Student: Which surface of the target, a bacterial polyketide cyclase, does this nanobody cover? Here are the sequences.

Target: MTEANEFVYTRVLDAPRELVFKVWSEVEHLKNWWGPVGLELGIAKLDFRPGGIFHYNMRSPEGDVMWGRFVYREIIAPEKIVFINSFSNEEGDAVRAPFSAEFPIEILNTVSFIENEGKTTLTLRGAPLNATEEELIFYSGMFESMEQGFGGTFDQLAEYLTKV

Starting nanobody: ELQLVESGGGLVQAGGSLTVSCAASGFTLSDYYMGWSRQAPGKERELVAGIFRNGIKDYADTVKGRFTISRDNAKNTLYLQMNSLKPEDTAMYYCARGRGDYPYSAAILYYWGQGTQVTVSG

Predicted complex (target, then binder):
């Protein structure tokens, strides 16, 4: 169920669930689609298991970078991936977003996959962890922008799936 | 050509006020996350205020309640009103544009201007 401070994005992908799940689970696949439009995955290390870490940077054409990480909480193949999402430093520690004192440091993301007739409905949920009231309000105020951003990322995923 | 031109800096006494501005050209600033960063000698650049496409504003704790970010879309200009200035606010002030308005895209900031110096004495 959607909570007042929970982000929800749903996308239907023209691929079987096993394939969609696989391209989330391997760095060689993630390099081709993960991240904001116009940025490319640079350094990336993936330990795809509960308690494992995906630590990466995204690189702009101008050479600027941002670092991020997932800390996996739960993986139920091919149905669900749960992870804590944050900005990070190069050492892999979670850090506050450089653009905002109010954006929550850690977001619990749940990605679920449901297959129907050869197509997969992917649902991404995001809920801040240990956030202040101000952080929760700020997060909810960003839902429209996050929908546009994840829309672009999942356009990249959909395109990549045509090639695998 | 994309440009950001900061102006309005100067010398001000502690407790005083100052407004700096940033004229943007080559893009519509209200389509992007826009921010103000500052850099004191020997320090890393720090983002102190931001305004998102939808008008939501954000401030660093060190300036919250004293600084106000705003924009004038007709003039394509970003402003930072700085009140109750402290010597610690002394820095070169730069306006920044995010690559986009999505939070992870806004973590990539572009600085195309030379900045405007704010010096707080006393």
């Amino acid at each position: 169920m959607t909570e007042a401070n929970e982000f929800v994005y749903t996308r239907v992908l023209d691929a079987p669930r096993e394939l969609v799940f696989k391209v989330w689970s391997e760095v060689e696949h993630l390099k081709n689609w993960w991240g904001p439009v116009g940025l490319e995955l640079g350094i990336a290390k993936l330990d795809f298991r509960p308690g494992g870490i995906f630590h990466y940077n995204m690189r702009s054409p101008e050479g600027d970078v941002m670092w991020g990480r997932f800390v996996y909480r739960e993986i139920i193949a091919p149905e669900k991936i749960v992870f804590i999402n944050s900005f990070s430093n190069e050492e892999g520690d979670a850090v506050r977003a450089p653009f905002s004192a109010e954006f929550p440091i850690e977001i619990l993301n749940t990605v679920s996959f449901i297959e129907n007739e050869g197509k997969t409905t992917l649902t991404l949920r995001g809920a801040p962890l240990n956030a202040t009231e101000e952080e929760l309000i700020f997060y909810s105020g960003m839902f429209e922008s996050m929908e546009q951003g994840f829309g672009g990322t999942f356009d990249q995923l959909a395109e990549y799936l045509t090639k695998v | 050509e994309l440009q950001l031109v900061e102006s309005g800096g100067g010398l001000v006494q502690a407790g005083g006020s100052l407004t700096v501005s940033c004229a943007a050209s080559g893009f519509t600033l209200s389509d992007y996350y826009m921010g103000w960063s500052r850099q004191a000698p020997g320090k890393e650049r720090e983002l102190v205020a931001g305004i998102f496409r939808n008008g939501i504003k954000d401030y660093a704790d060190t300036v919250k309640g004293r600084f106000t970010i705003s924009r004038d879309n007709a003039k394509n200009t970003l402003y930072l009103q700085m009140n109750s200035l402290k010597p610690e606010d002394t820095a070169m002030y730069y306006c920044a544009r995010g690559r986009g308005d999505y939070p992870y895209s806004a973590a990539i900031l572009y600085y195309w201007g030379q900045g405007t110096q704010v010096t707080v004495s006393g």

Tutor: It covers the target's loop around Phe99, a helical stretch bearing Phe138 and Met142, and strand residues such as Met66 and Phe87. This hydrophobic patch also has acidic neighbours, including Glu62 and Glu102. Numbering runs sequentially along each chain, without an antibody scheme. The structures and the direction of every binding change are computed, and no measurement confirms them.

Student: The binder's Asp58, in CDR2, hydrogen-bonds to target Ser100 and the Ala101 backbone, and lies against Glu102. What does Asp58Ala do?

Tutor: Predicted binding is improved, and this variant becomes the parent sequence. Ala58 gives up the hydrogen bonds and rests against target Ser100 and Phe138. Relief from repulsion with Glu102 and a snug nonpolar fit probably outweigh that loss.

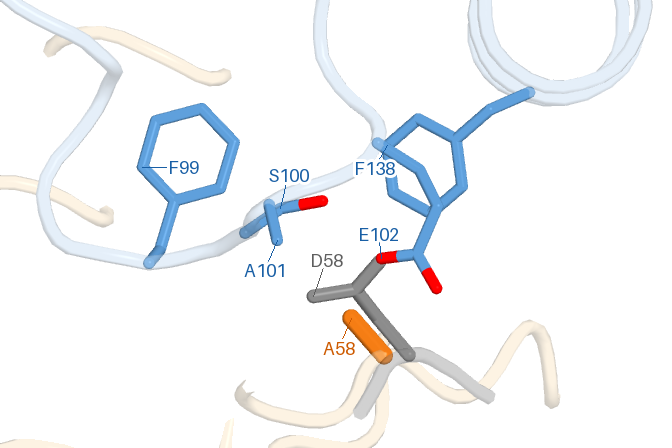
Asp58Ala, with the old side chain gray, the new one orange, and target residues, including Ser100, Glu102 and Phe138, blue. These views use one predicted model apiece and draw its polar contacts as dashes; the description keeps to bonds found in a majority of the models.

Student: Tyr110 in CDR3 leans on target Glu62. What about Tyr110Ser?

Tutor: Predicted binding is essentially unchanged, so the parent sequence stays. Ser110 makes no lasting contact, and binder Arg99 lets go of target Gly38, while binder Ser105 reaches target Pro36. The tyrosine's contact seems dispensable.

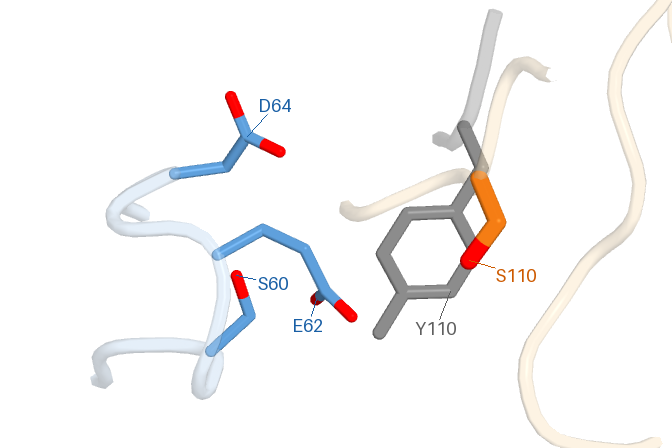
Tyr110Ser beside target Ser60, Glu62 and Asp64.

Student: Tyr33 in CDR1 only grazes target Phe99. How does Tyr33Gly fare?

Tutor: It ranks far worse and is dropped. The model cannot place this variant reliably, and so faint a contact does not explain the loss. The ring may support the neighbouring binding loops, or glycine may make the backbone too flexible.

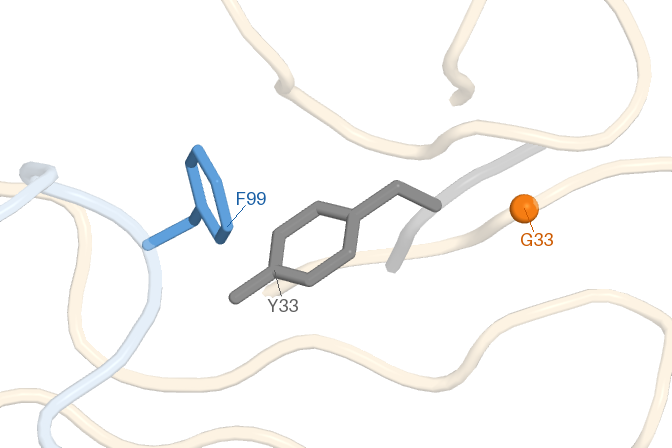
Tyr33Gly beside target Phe99.

Student: Phe52 in CDR2 touches target Phe99, Phe138 and Met142. What happens with Phe52Val?

Tutor: This variant is less likely to bind, by the model, and Phe52 stays. No dependable binding arrangement emerges. Valine is hydrophobic too, but is probably too short to span those target side chains.

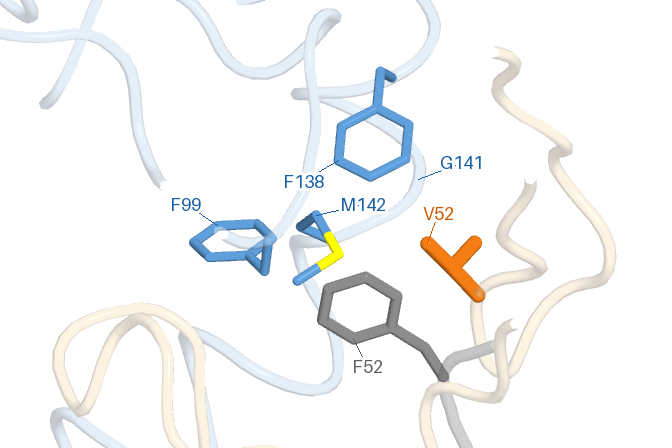
Phe52Val with target Phe99, Phe138, Gly141 and Met142.

Student: Suppose Tyr59Phe and Ala107Leu come together. Tyr59 in CDR2 brushes target Ala101 and Glu102, while Ala107 in CDR3 meets target Met66, Phe87 and Pro98.

Tutor: The pair ranks about the same, and neither mutation is kept. Phe59 forms a backbone-to-backbone hydrogen bond with target Ala101, and Leu107 trades target Pro98 for Leu39. There appears to be room for leucine, though the separate effects cannot be told apart.

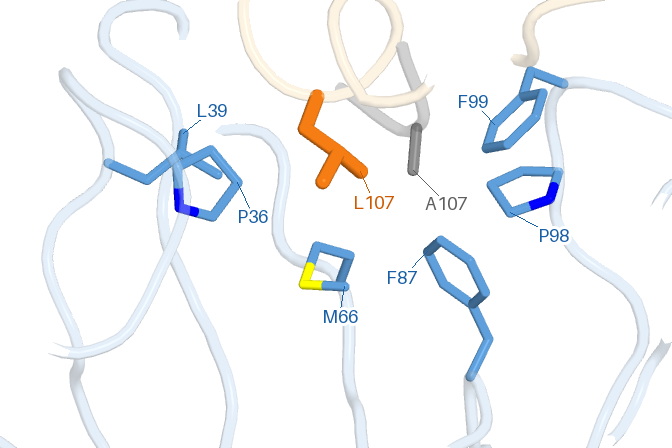
Ala107Leu among target residues including Leu39, Met66, Phe87 and Pro98.

Student: The binder's Ala58 sits against target Ser100 and Phe138. What does Ala58Asn give?

Tutor: Predicted binding is reduced, so alanine remains. Asn58 hydrogen-bonds to the backbone of target Phe99 and keeps Ser100, but loses Phe138. Since asparagine is neutral, charge is probably only part of aspartate's drawback here: the spot seems to prefer something small and nonpolar.

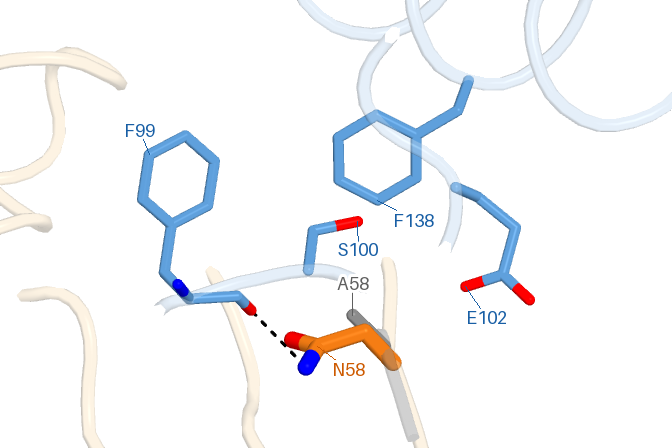
Ala58Asn with target Phe99, Ser100, Glu102 and Phe138.

Student: Asp101 in CDR3 hydrogen-bonds to target Ser145. And Asp101Gln?

Tutor: That leaves predicted binding about unchanged, and it is not adopted. Gln101 finds no stable partner, and nearby contacts shift, with binder Tyr102 leaving target Met146 and Phe150 and meeting Gln148. The side-chain hydrogen bond may be worth little because water can replace it.

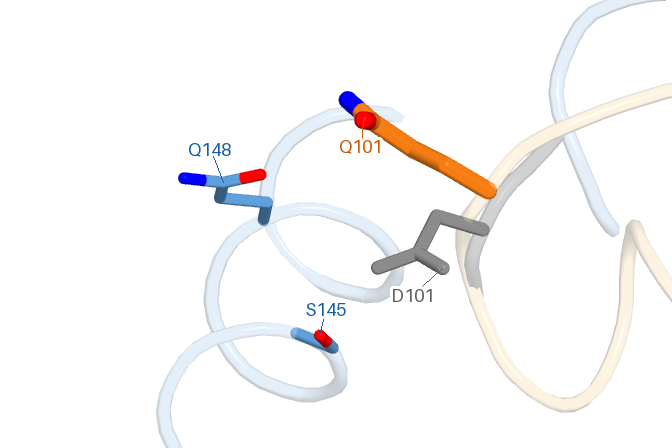
Asp101Gln near target Ser145 and Gln148.

Student: Back at the binder's Phe52, against target Phe99, Phe138 and Met142, how does Phe52Arg rank?

Tutor: Far worse, so the parent sequence stands. The model gives no trustworthy placement from which to read contacts. Arginine has the length valine lacks, but burying its charge among hydrophobic side chains would likely be costly.

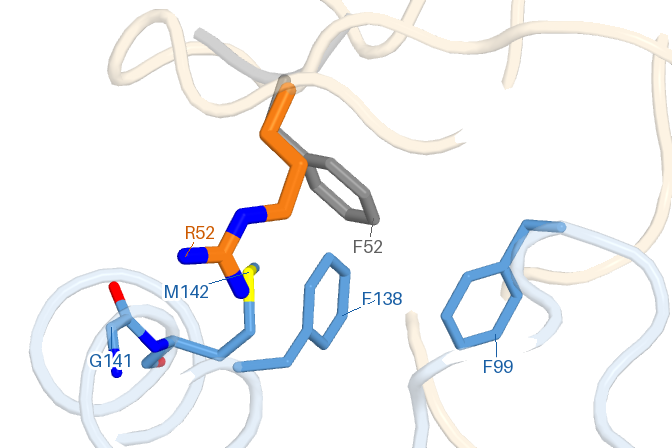
Phe52Arg, laid onto the parent sequence's pose, with target Phe99, Phe138, Gly141 and Met142.

Student: Tyr102 in CDR3 contacts target Pro36, Met146, Gly149 and Phe150. What follows from Tyr102Asp?

Tutor: The modelled interface improves, making this the new parent sequence. Asp102 touches only target Gly149, while the binder's framework residue Leu47 gains target Pro98. The contacts do not readily explain the gain. A short, charged residue may help CDR3 settle into a suitable shape.

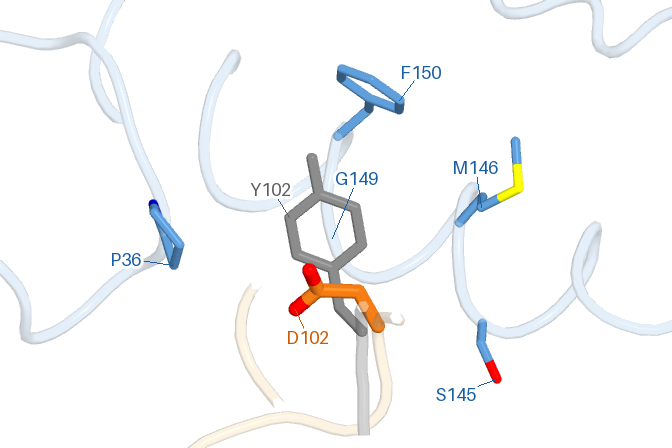
Tyr102Asp with target Pro36, Ser145, Met146, Gly149 and Phe150.

Student: With binder Asp102 touching just target Gly149, what does Asp102Asn do?

Tutor: Predicted binding is sharply reduced, and aspartate is retained. Asn102 still touches Gly149; binder Leu47 loses target Pro98, and binder Tyr104 gains target Phe150. The two side chains are nearly equal in size, which suggests that the negative charge matters, although no salt bridge appears to account for it.

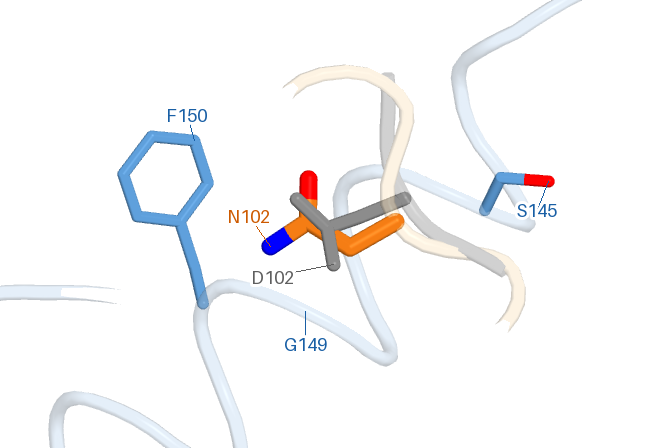
Asp102Asn beside target Ser145, Gly149 and Phe150.

Student: What about Ile56Leu with Tyr59Gln, both in CDR2? Ile56 lies on target Phe138 and Gly141, and Tyr59 now shares a backbone hydrogen bond with target Ala101.

Tutor: The variant is more likely to bind, by the model, and both mutations enter the parent sequence. Leu56 adds target Met142, Gln59 keeps the backbone bond, and binder Tyr104 gains a hydrogen bond to target Tyr56. Leucine's branching may fit the helix better, but neither mutation can be credited alone.

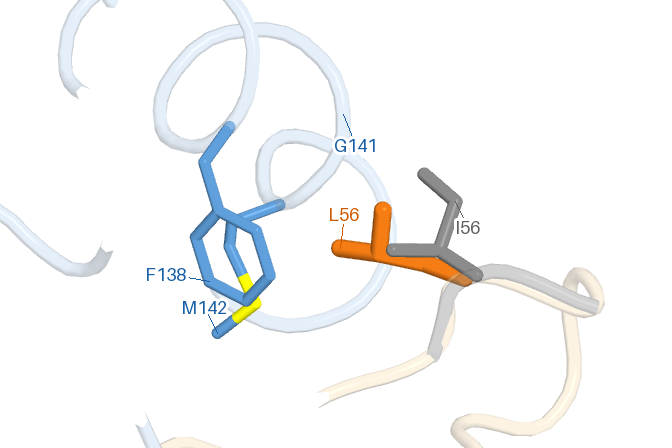
Ile56Leu against target Phe138, Gly141 and Met142.

Student: The binder's Ala58 now touches target Phe99, Ser100 and Phe138. What if Ala58Asp restores the starting residue?

Tutor: The modelled interface deteriorates, so Ala58 is kept. Asp58 hydrogen-bonds to target Ser100 and the backbones of Ala101 and Glu102, but binder Gln59 loses its backbone bond. The added bonds probably cannot repay stripping water from a carboxylate and placing it near Glu102.

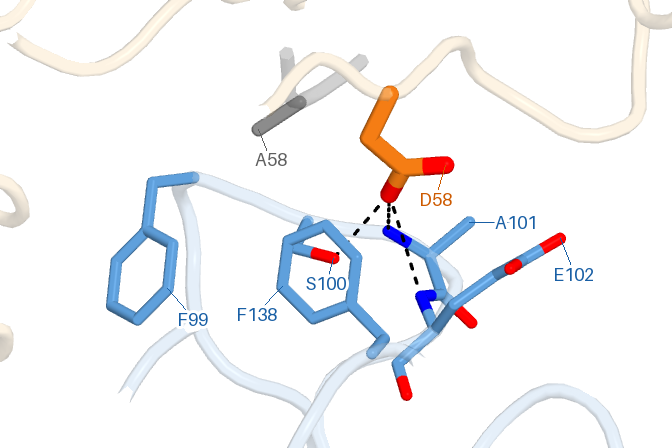
Ala58Asp with target Phe99, Ser100, Ala101, Glu102 and Phe138.

Student: The binder's Leu56 covers target Phe138, Gly141 and Met142. How does Leu56Ser compare?

Tutor: It ranks far worse and is set aside. Ser56 only skims Gly141, and binder Ala58 and Gln59 lose contacts with the target's Phe99 loop. This position apparently needs enough hydrophobic bulk to cover the helix, which a small hydroxyl side chain cannot supply.

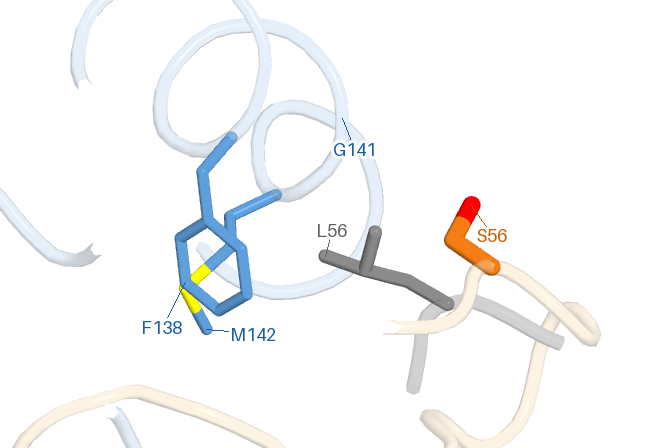
Leu56Ser with target Phe138, Gly141 and Met142.

Student: Consider Ala58Tyr with Gly100Phe. Ala58 nestles against target Phe99, Ser100 and Phe138, while Gly100 in CDR3 has no regular partner.

Tutor: Together they greatly reduce predicted binding, and neither is carried forward. Tyr58 hydrogen-bonds to the backbone of target Pro98 but loses Phe138, and Phe100 reaches target Val37. Binder Leu56 also comes off target Met142. Tyrosine may crowd CDR2, or CDR3 may need glycine's flexibility; either or both could be responsible.

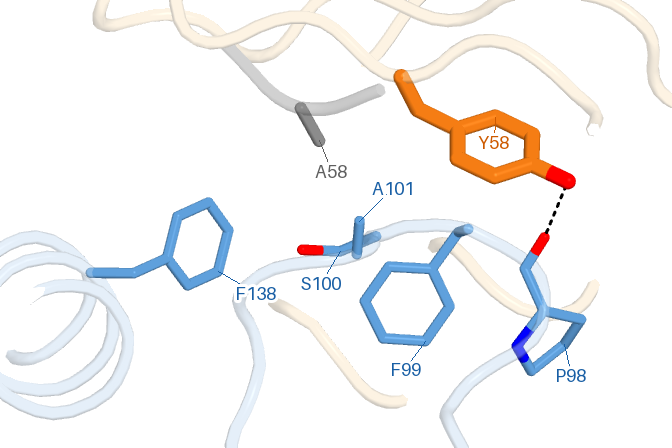
Ala58Tyr with target Pro98, Phe99, Ser100, Ala101 and Phe138.

Student: Ala106 in CDR3 touches target Phe99. What is the effect of Ala106Phe?

Tutor: The variant is much less likely to bind, by the model, so alanine stays. Phe106 reaches target Met142 and Ser145 as well as Phe99, but binder Tyr104 no longer rests against target Tyr56 and Met58. The larger ring probably makes its contacts by displacing its neighbours.

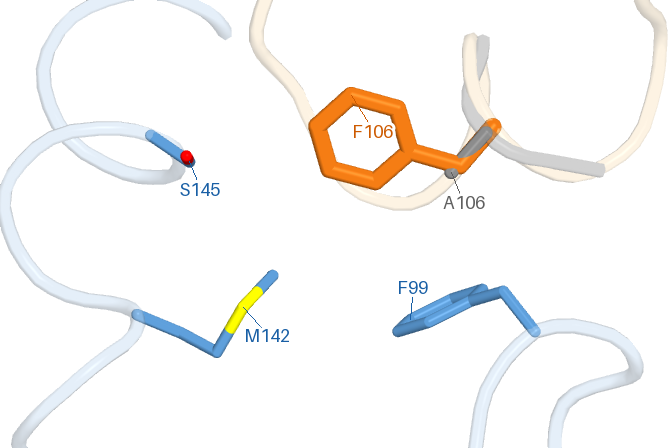
Ala106Phe beside target Phe99, Met142 and Ser145.

Student: The binder's Asp102 now meets target Pro36 and Gly149. What about Asp102His?

Tutor: It ranks worse, leaving the parent sequence as it is. His102 keeps both contacts and adds target Phe150, while binder Asp101 loses its backbone hydrogen bond to target Ser145. Tyrosine, asparagine and histidine all trail aspartate, which fits a preference for negative charge, though the mechanism remains unclear.

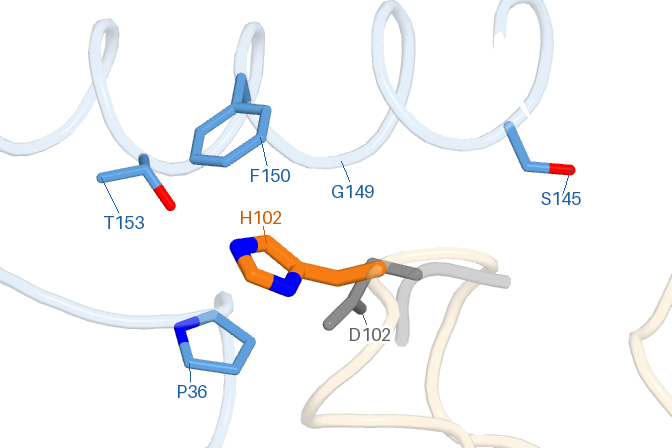
Asp102His with target Pro36, Ser145, Gly149, Phe150 and Thr153.

Student: Which design ranks best overall?

Tutor: The one carrying Ile56Leu, Asp58Ala, Tyr59Gln and Tyr102Asp. It ranks far better than the start, and its interface is predicted with confidence.

Its sequence: ELQLVESGGGLVQAGGSLTVSCAASGFTLSDYYMGWSRQAPGKERELVAGIFRNGLKAQADTVKGRFTISRDNAKNTLYLQMNSLKPEDTAMYYCARGRGDDPYSAAILYYWGQGTQVTVSG

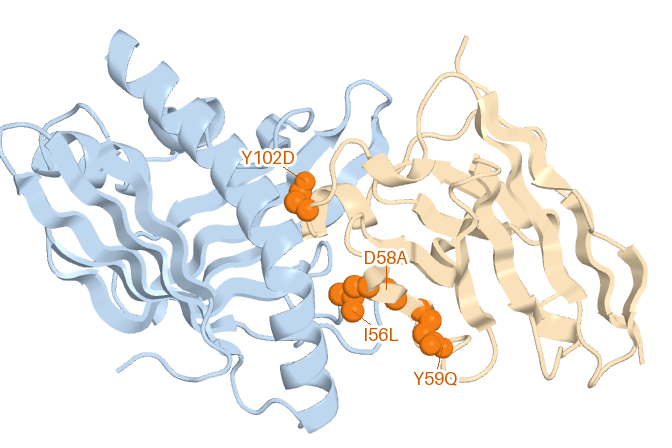
The whole final complex, with the target pale blue, the binder pale orange, and side chains that differ from the start as orange spheres.

Student: So what does this target want from a binder?

Tutor: The predictions favor hydrophobic cover for target Phe99, Phe138 and Met142. CDR2 supplies it with an aromatic ring at 52, a sizeable aliphatic side chain such as leucine at 56, and a small alanine at 58.

In CDR3, they favor aspartate at 102 and a small residue at 106. Binder Pro103, Tyr104, Ala107 and Ile108 extend the cover toward target Met146, Met66 and Phe87, while binder Arg99 pairs with target Glu62, and binder Lys64 with target Glu102 and Glu134. Those roles rest on modelled contacts, since no variant isolates them. Binder positions 101 and 110 look more tolerant, whereas Tyr33 is worth keeping despite its light contact.

The predictions argue against shrinking or charging binder position 52, putting a small polar residue at 56, placing aspartate or asparagine at 58, neutralizing 102, or adding bulk at 106. On this surface, extra contacts and hydrogen bonds seem to help little when they disturb the hydrophobic fit around them.